The target was an ArnR1-like winged helix-turn-helix domain-containing protein from Desulfobacterales, and the sequence used may represent a single domain of it.

Target sequence: MSRDIKDIKKDILDQFRAIEGEENDVIPENWLIEEYLPFLNSFEKRDFEKAIKQLAAKGFLKYEMKGSVPKLKLTEKGANLIH

Starting sequence of the 70-residue minibinder: MTKKEKKFVRRLKEAKDFSEFFVGIGKLLLASAKKKGESEEVIQRAEDWIKMMKEQYIIDLEEIVEDYLN

The predicted pose of the binder on its target:
């Protein structure tokens, strides 16, 4: 059974918990690119996109580009949610 | 601008930023796969991710326009 959007949201927030995330902290690129995303199937990758969109819409995350490098950042509201 | 028009413009900008972000993620996945010497299948999956995120941008734009017109 594939991981659904709720599971993916939990995984993302749990990764921020694992690094003791605070406001403006960025999710570890190595975890995301090498440990998490490669092991998602195509449906789960679609759901990952939706999960990020939903977390950002609720104000828990913000996504931005630093040059051509994507950054997924924890907001103050997101930091309050995980602590 | 009206409140409705401001929301429309904001949503267009958000959709563009979202697309650029996820295309960027796909490019990182592709670069990692190439650096590790992964198979052509793994490289193709990263390229398919980039295509999927570009398709999602079009879908998002269609939704934003539909919401604005209704």
């Amino acid at each position: 059974m594939s991981r659904d959007i709720k599971d993916i949201k939990k995984d993302i927030l749990d990764q921020f918990r694992a690094i003791e995330g605070e406001e403006n902290d960025v999710i570890p690129e190595n975890w995301l690119i090498e440990e998490y995303l490669p092991f998602l199937n195509s449906f789960e990758k679609r759901d990952f996109e939706k999960a990020i969109k939903q977390l950002a819409a609720k104000g828990f995350l913000k996504y931005e580009m630093k040059g051509s490098v994507p950054k997924l950042k924890l907001t103050e509201k997101g930091a309050n949610l995980i602590h | 601008m009206t409140k409705k028009e401001k929301k429309f413009v904001r949503r267009l900008k958000e959709a563009k930023d979202f697309s650029e972000f996820f295309v960027g993620i796909g490019k990182l996945l592709l670069a990692s796969a190439k650096k590790k010497g992964e198979s052509e299948e793994v490289i193709q999956r990263a390229e398919d991710w980039i295509k999927m995120m570009k398709e999602q941008y079009i879908i998002d734009l269609e939704e934003i326009v539909e919401d604005y017109l209704n």

The site on the target spanned helices and strands. The helices presented hydrophobic residues, including Ile33, Leu37, Phe48 and Ile52, among charged ones such as Glu29, Glu34, Lys45, Glu49 and Lys53, while the strands contributed Tyr63, Pro70, Lys71 and Leu72. The starting binder met this surface with Phe18, Phe21, Phe22, Ile25, Leu28, Leu29 and Lys36 from its first helix, and Trp49 and Met53 from its second.

All structures and effects on binding described here were predicted by computation, and none was measured experimentally. Each variant carried one change to the binder and was compared with the parent sequence, meaning the best design up to that point.

## Variant 1: position 28

Tryptophan in place of Leu28, in the first helix, was predicted to destabilize the complex. The leucine lay against target Glu29, Ile33 and Pro70. Tryptophan kept these neighbours and also reached Val69, but binder Ile25 lost its contact with target Ile33. The large, rigid ring may have fitted this surface less well than a branched aliphatic side chain, despite its longer reach. Leucine was retained.

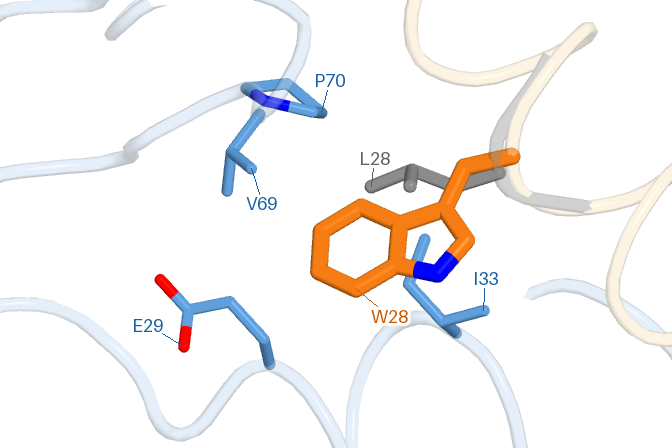
Tryptophan (orange) in place of binder Leu28 (gray), with target Glu29, Ile33, Val69 and Pro70 in blue. Each close-up shows one of several predicted models, with close polar atoms joined by dashes; the text goes by what most predictions agree on, which may be fewer bonds.

## Variant 2: position 21

Tyrosine in place of Phe21 was predicted to be neutral and was not adopted. From the first helix, phenylalanine rested on the target's strand residues Tyr63, Pro70, Lys71 and Leu72, and tyrosine touched all of these except Leu72. Keeping the aromatic ring apparently preserved enough of the packing, while the added hydroxyl brought no evident advantage.

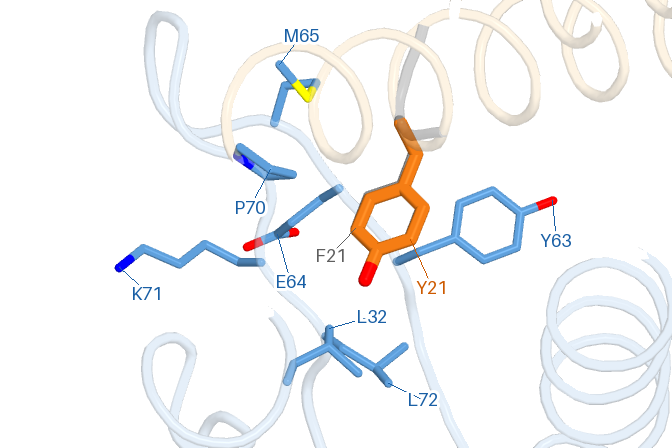
Tyrosine in place of binder Phe21, with target residues including Tyr63, Pro70, Lys71 and Leu72.

## Variant 3: position 25

With valine in place of Ile25, predicted binding was essentially unchanged. This first-helix isoleucine spanned target Ile33 and Pro70, whereas valine, one carbon smaller, reached only Pro70. The contact with Ile33 therefore seemed to contribute little. The parent sequence kept isoleucine.

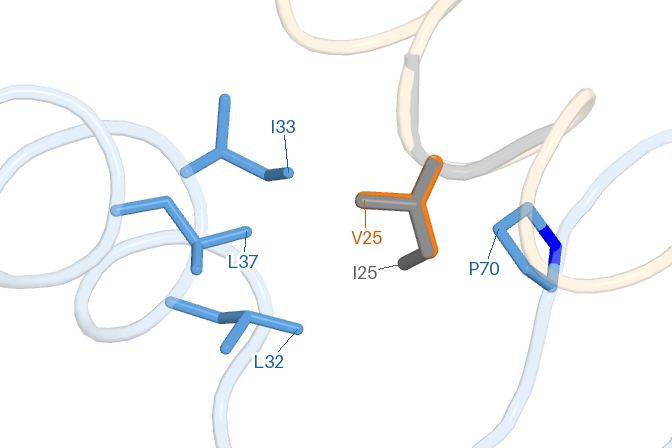
Valine in place of binder Ile25, beside target Leu32, Ile33, Leu37 and Pro70.

## Variant 4: position 14

Isoleucine in place of Glu14 made no appreciable difference to predicted binding and was not kept. Either side chain only grazed target Tyr63, suggesting that this first-helix position was too peripheral for added hydrophobicity to help. Binder Ile25 also drew away from target Ile33, without apparent cost.

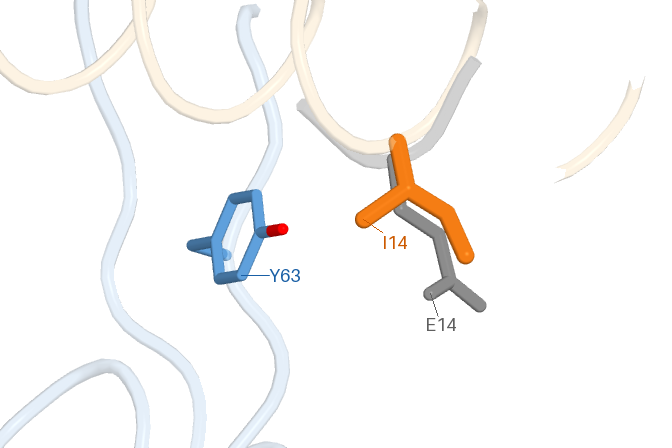
Isoleucine in place of binder Glu14, near target Tyr63.

## Variant 5: position 28

The variant with phenylalanine in place of Leu28 was predicted to bind much more weakly. The ring still met target Ile33 and Pro70 but no longer Glu29. Although binder Phe21 gained a contact with target Glu64, binder Ile25, Leu29 and Met53 separated from target Ile33, Pro38 and Glu49, respectively. Losses on both helices suggested that the ring disturbed the seating of the binder as a whole. Because the larger tryptophan had cost less, shape probably mattered as well as volume. Leucine again stayed.

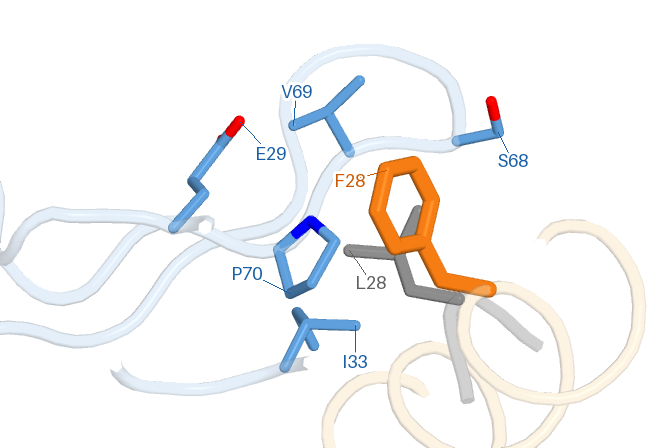
Phenylalanine in place of binder Leu28, with target Glu29, Ile33, Ser68, Val69 and Pro70.

## Variant 6: position 45

Aspartate in place of Arg45, in the binder's second helix, was predicted to stabilize the complex. Neither residue held a persistent contact with the target in this comparison, so direct contacts did not explain the gain. One possibility was electrostatic: reversing the charge may have suited a helix that lay near the target's positively charged Lys45. Asp45 became part of the parent sequence.

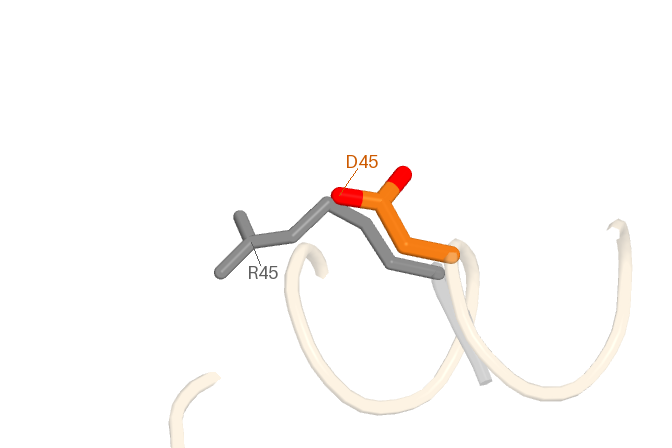
Aspartate in place of binder Arg45, with no target residue near enough to be shown.

## Variant 7: position 21

Isoleucine in place of Phe21 left predicted binding about where it had been. The branched side chain kept target Tyr63 and Pro70 as neighbours and exchanged Lys71 and Leu72 for Glu64 and Met65. The strand surface thus appeared to accept aliphatic packing as readily as an aromatic ring. The change was not carried forward.

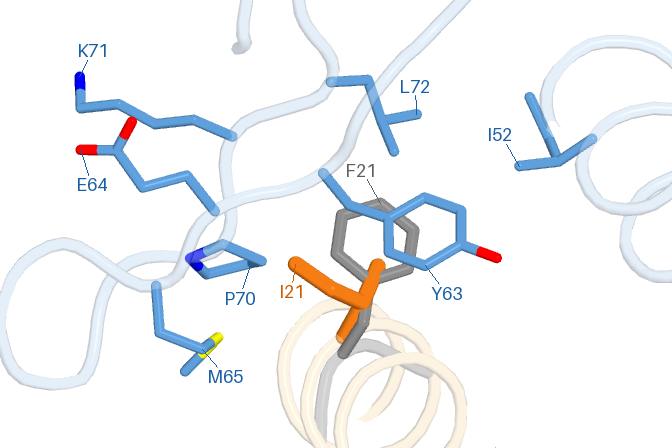
Isoleucine in place of binder Phe21, with target residues including Tyr63, Glu64, Met65 and Pro70.

## Variant 8: position 49

Predicted binding was stronger with phenylalanine in place of Trp49. In the second helix, tryptophan had lain against target Lys45 and Phe48, and the smaller ring touched only Lys45. Elsewhere, binder Asp17 came against target Tyr63, and binder Met52 against target Lys45. Binder Ser32 lost a hydrogen bond to target Glu34, and binder Asp60 approached the similarly charged target Glu49. These mixed shifts offered no single explanation, although reduced bulk may have let the helices settle more comfortably. Phe49 joined Asp45 in the parent sequence.

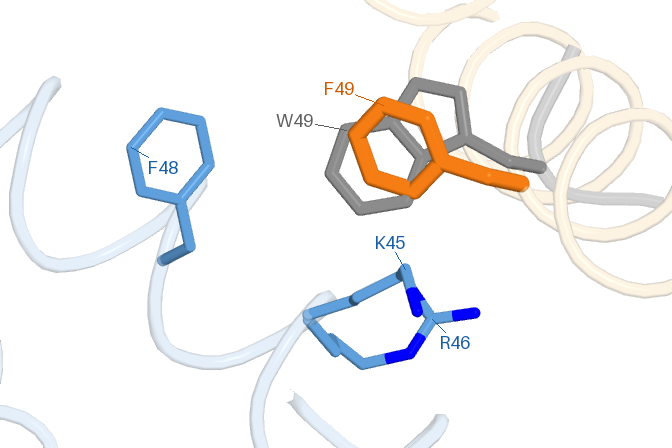
Phenylalanine in place of binder Trp49, beside target Lys45, Arg46 and Phe48.

## Variant 9: position 25

Proline in place of Ile25 was predicted to be severely deleterious and was discarded. Isoleucine had rested on target Pro70, but the proline variant could not be placed reliably on the target, so its contacts were unknown. Proline lacks the backbone amide hydrogen needed for helical hydrogen bonding, and it probably distorted the first helix in the middle of its binding face.

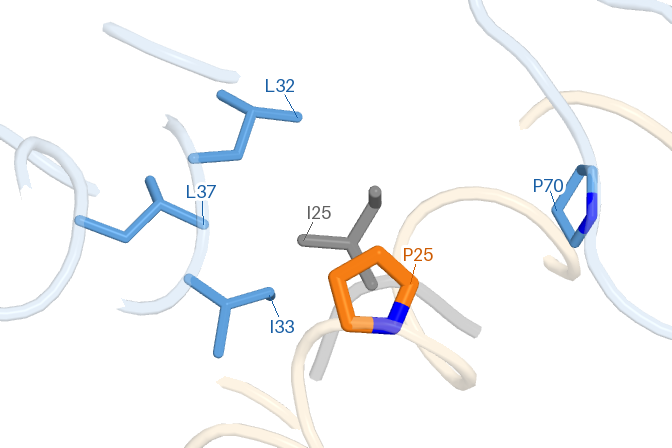
Proline in place of binder Ile25, with target Leu32, Ile33, Leu37 and Pro70.

## Variant 10: position 21

A binder with methionine in place of Phe21 was predicted to bind about as tightly as the parent sequence, which stayed as it was. Methionine maintained contact with target Tyr63 and Leu72 while giving up Pro70 and Lys71. Every side chain tried here touched Tyr63, suggesting that nonpolar packing near that ring mattered more than the exact set of neighbours.

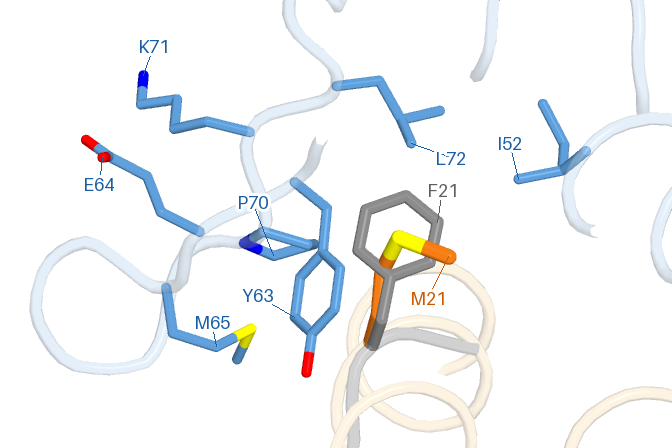
Methionine in place of binder Phe21, with target residues including Tyr63, Pro70, Lys71 and Leu72.

## Variant 11: position 60

Glutamine in place of Asp60, in the second helix, weakened predicted binding. Aspartate formed a salt bridge with target Lys53 while lying close to the negative charge of target Glu49. Glutamine removed that potential repulsion but made only a hydrogen bond to Lys53, and binder Asp17 lost its contact with target Tyr63. With favourable and unfavourable interactions removed together, the contacts did not establish the cause. Aspartate was retained.

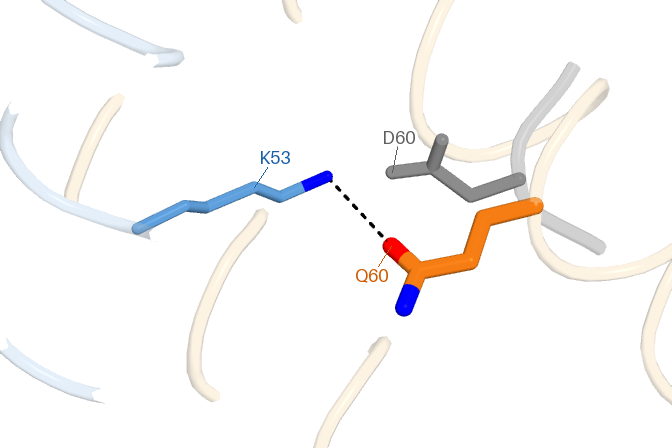
Glutamine in place of binder Asp60, beside target Lys53.

## Variant 12: position 22

With methionine in place of Phe22, the design was predicted to bind more tightly. The first-helix phenylalanine had contacted target Phe48, Glu49, Ile52 and Lys53, whereas methionine met only Phe48 and Glu49. One helical turn away, however, binder Phe18 gained contacts with target Glu49 and Ile52. The slimmer, more flexible methionine may have made room for that ring, outweighing the contacts lost between binder Asp17 and target Tyr63 and between binder Met52 and target Lys45. Met22 was carried forward with Asp45 and Phe49.

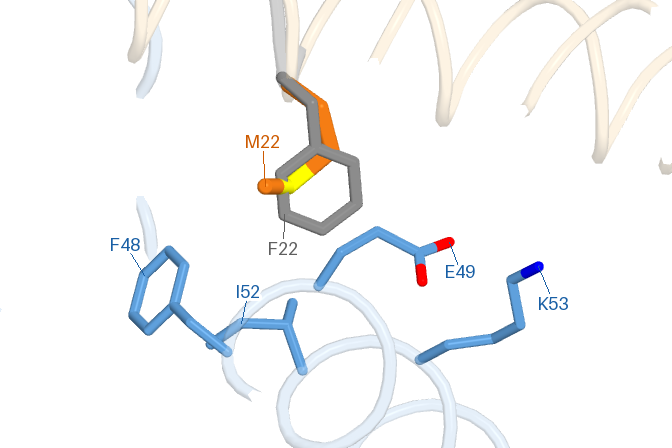
Methionine in place of binder Phe22, with target Phe48, Glu49, Ile52 and Lys53.

## Variant 13: position 53

Leucine in place of Met53 was predicted to be neutral. Both side chains reached from the second helix to target Glu49, consistent with their similar size and nonpolar character. Binder Met22 gained a contact with target Ile52 without evident benefit, and Met53 remained in the parent sequence.

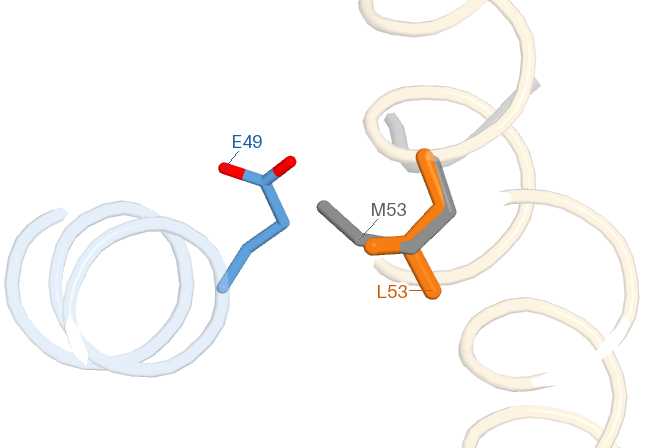
Leucine in place of binder Met53, beside target Glu49.

## Variant 14: position 38

Alanine in place of Glu38 had little effect on the predicted stability of the complex and was not adopted. The position lay in a loop of the binder, where neither residue engaged the target consistently, so removing the carboxylate presumably left the interface undisturbed.

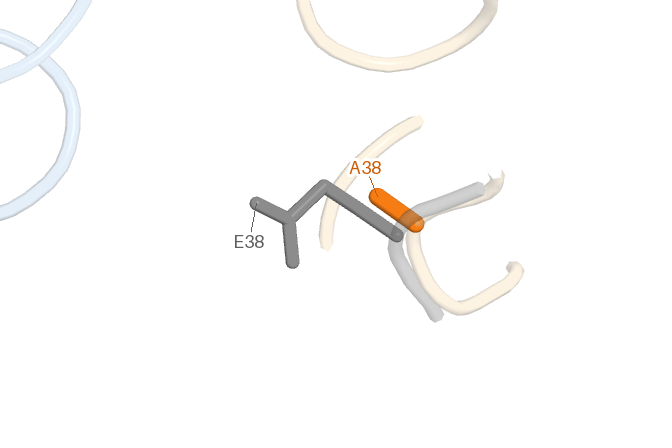
Alanine in place of binder Glu38, with no target residue close enough to appear.

## Variant 15: position 18

Predicted binding remained similar with histidine in place of Phe18, in the first helix. Histidine preserved the packing against target Glu49, Ile52, Lys53 and Tyr63 and added hydrogen bonds to Glu49 and Tyr63. Binder Asp17, Glu20 and Phe21 gained contacts with target Tyr63, Pro70 and Ile27, respectively, while binder Phe21, Ile25 and Leu28 lost those with target Lys71, Pro70 and Glu29. The new hydrogen bonds may only have repaid the cost of stripping water from a polar ring. Phenylalanine was kept.

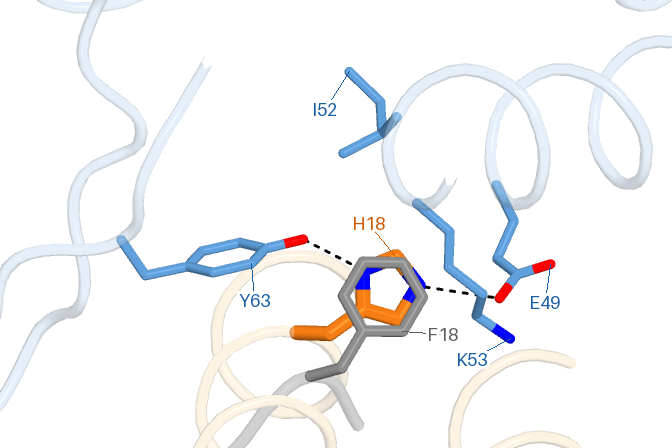
Histidine in place of binder Phe18, with target Glu49, Ile52, Lys53 and Tyr63.

## Variant 16: position 24

Tryptophan in place of Gly24 was predicted to be deleterious. This first-helix glycine had only brushed target Pro70, while tryptophan spread across Met65, Ser68, Val69 and Pro70. At the same time, binder Leu28 parted from target Glu29, and binder Asp45 lost a salt bridge that it had by then formed with target Lys45. The added bulk may have levered the binder away from its preferred position. Glycine was retained.

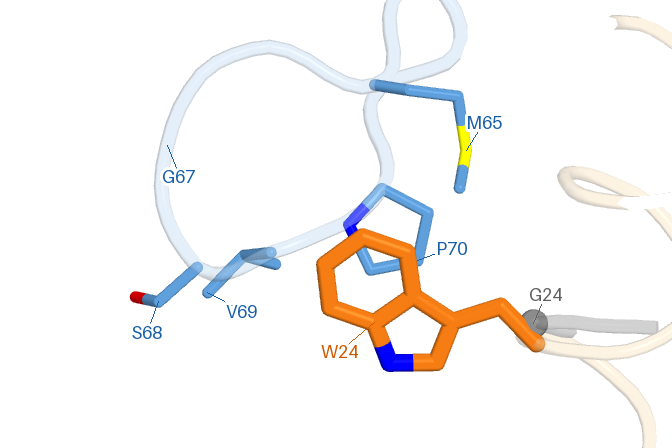
Tryptophan in place of binder Gly24, with target Met65, Gly67, Ser68, Val69 and Pro70.

## Variant 17: position 60

Threonine in place of Asp60 was predicted neither to stabilize nor to destabilize the complex appreciably, and was not kept. The salt bridge to target Lys53 gave way to a marginal contact, and the like-charge pairing with target Glu49 disappeared. These effects may have cancelled. Since threonine also lacked the salt bridge, its loss alone could not account for the earlier result with glutamine.

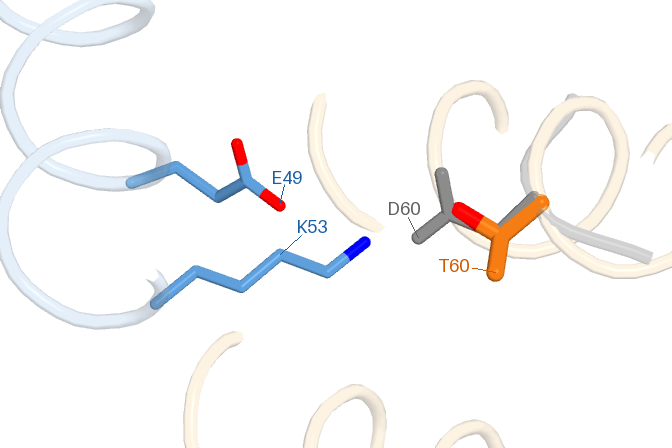
Threonine in place of binder Asp60, near target Glu49 and Lys53.

## Variant 18: position 25

Leucine in place of Ile25 gave predicted binding comparable to that of the parent sequence. Isoleucine touched only target Pro70, whereas leucine also reached Leu32 and Phe48, and binder Met52 regained its contact with target Lys45. Taken with the valine result, this suggested that the position tolerated several aliphatic shapes without rewarding extra reach. The change was not adopted.

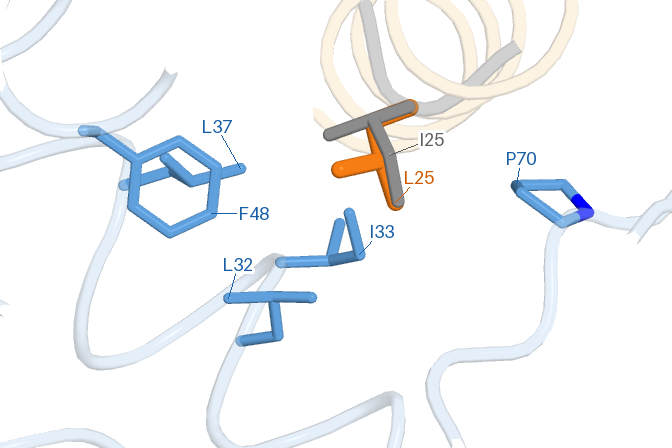
Leucine in place of binder Ile25, with target Leu32, Ile33, Leu37, Phe48 and Pro70.

## The final design and the preferences of the site

The best design overall was variant 12, which combined methionine in place of Phe22, aspartate in place of Arg45 and phenylalanine in place of Trp49. It was predicted to bind far more tightly than the starting design, and its interface was modelled with confidence.

Final sequence: MTKKEKKFVRRLKEAKDFSEFMVGIGKLLLASAKKKGESEEVIQDAEDFIKMMKEQYIIDLEEIVEDYLN

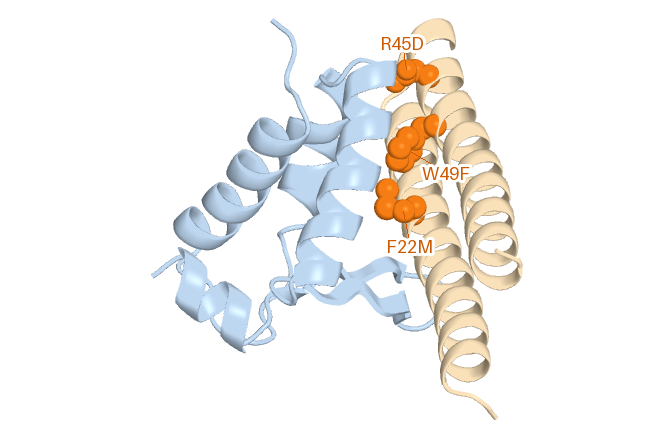
The final complex, with the target in pale blue, the binder in pale orange and the side chains that differ from the start as orange spheres.

The predictions favoured a hydrophobic face on the binder's first helix. Phe18 and Met22 covered the target patch around Phe48, Glu49 and Ile52, Phe21 covered the strands around Tyr63 and Pro70, and Ile25, Leu28 and Leu29 extended the face from target Pro70 to Ile33 and Leu37. Position 18 accepted phenylalanine or histidine, position 21 either aromatic or aliphatic side chains, and position 25 valine, isoleucine or leucine. The preferences were sharper at position 22, for flexible methionine over phenylalanine, and at position 28, for leucine over either aromatic residue tried.

On the second helix, the predictions favoured phenylalanine over tryptophan at position 49 and aspartate over arginine at position 45, both of which engaged target Lys45 in the final model. Binder Met52 lay against target Arg46, and either methionine or leucine at binder position 53 could pack against target Glu49. Further salt bridges joined binder Lys36 to target Glu34 and binder Asp60 to target Lys53, although Lys36 was never varied, and position 60 tolerated threonine but not glutamine.

The changes to avoid, on these predictions, were proline within the first helix, aromatic rings at position 28 and tryptophan at position 24. Additional contacts often brought no predicted gain, and the site appeared to prefer moderately sized hydrophobic side chains on intact helices, with an acidic residue facing the target's Lys45.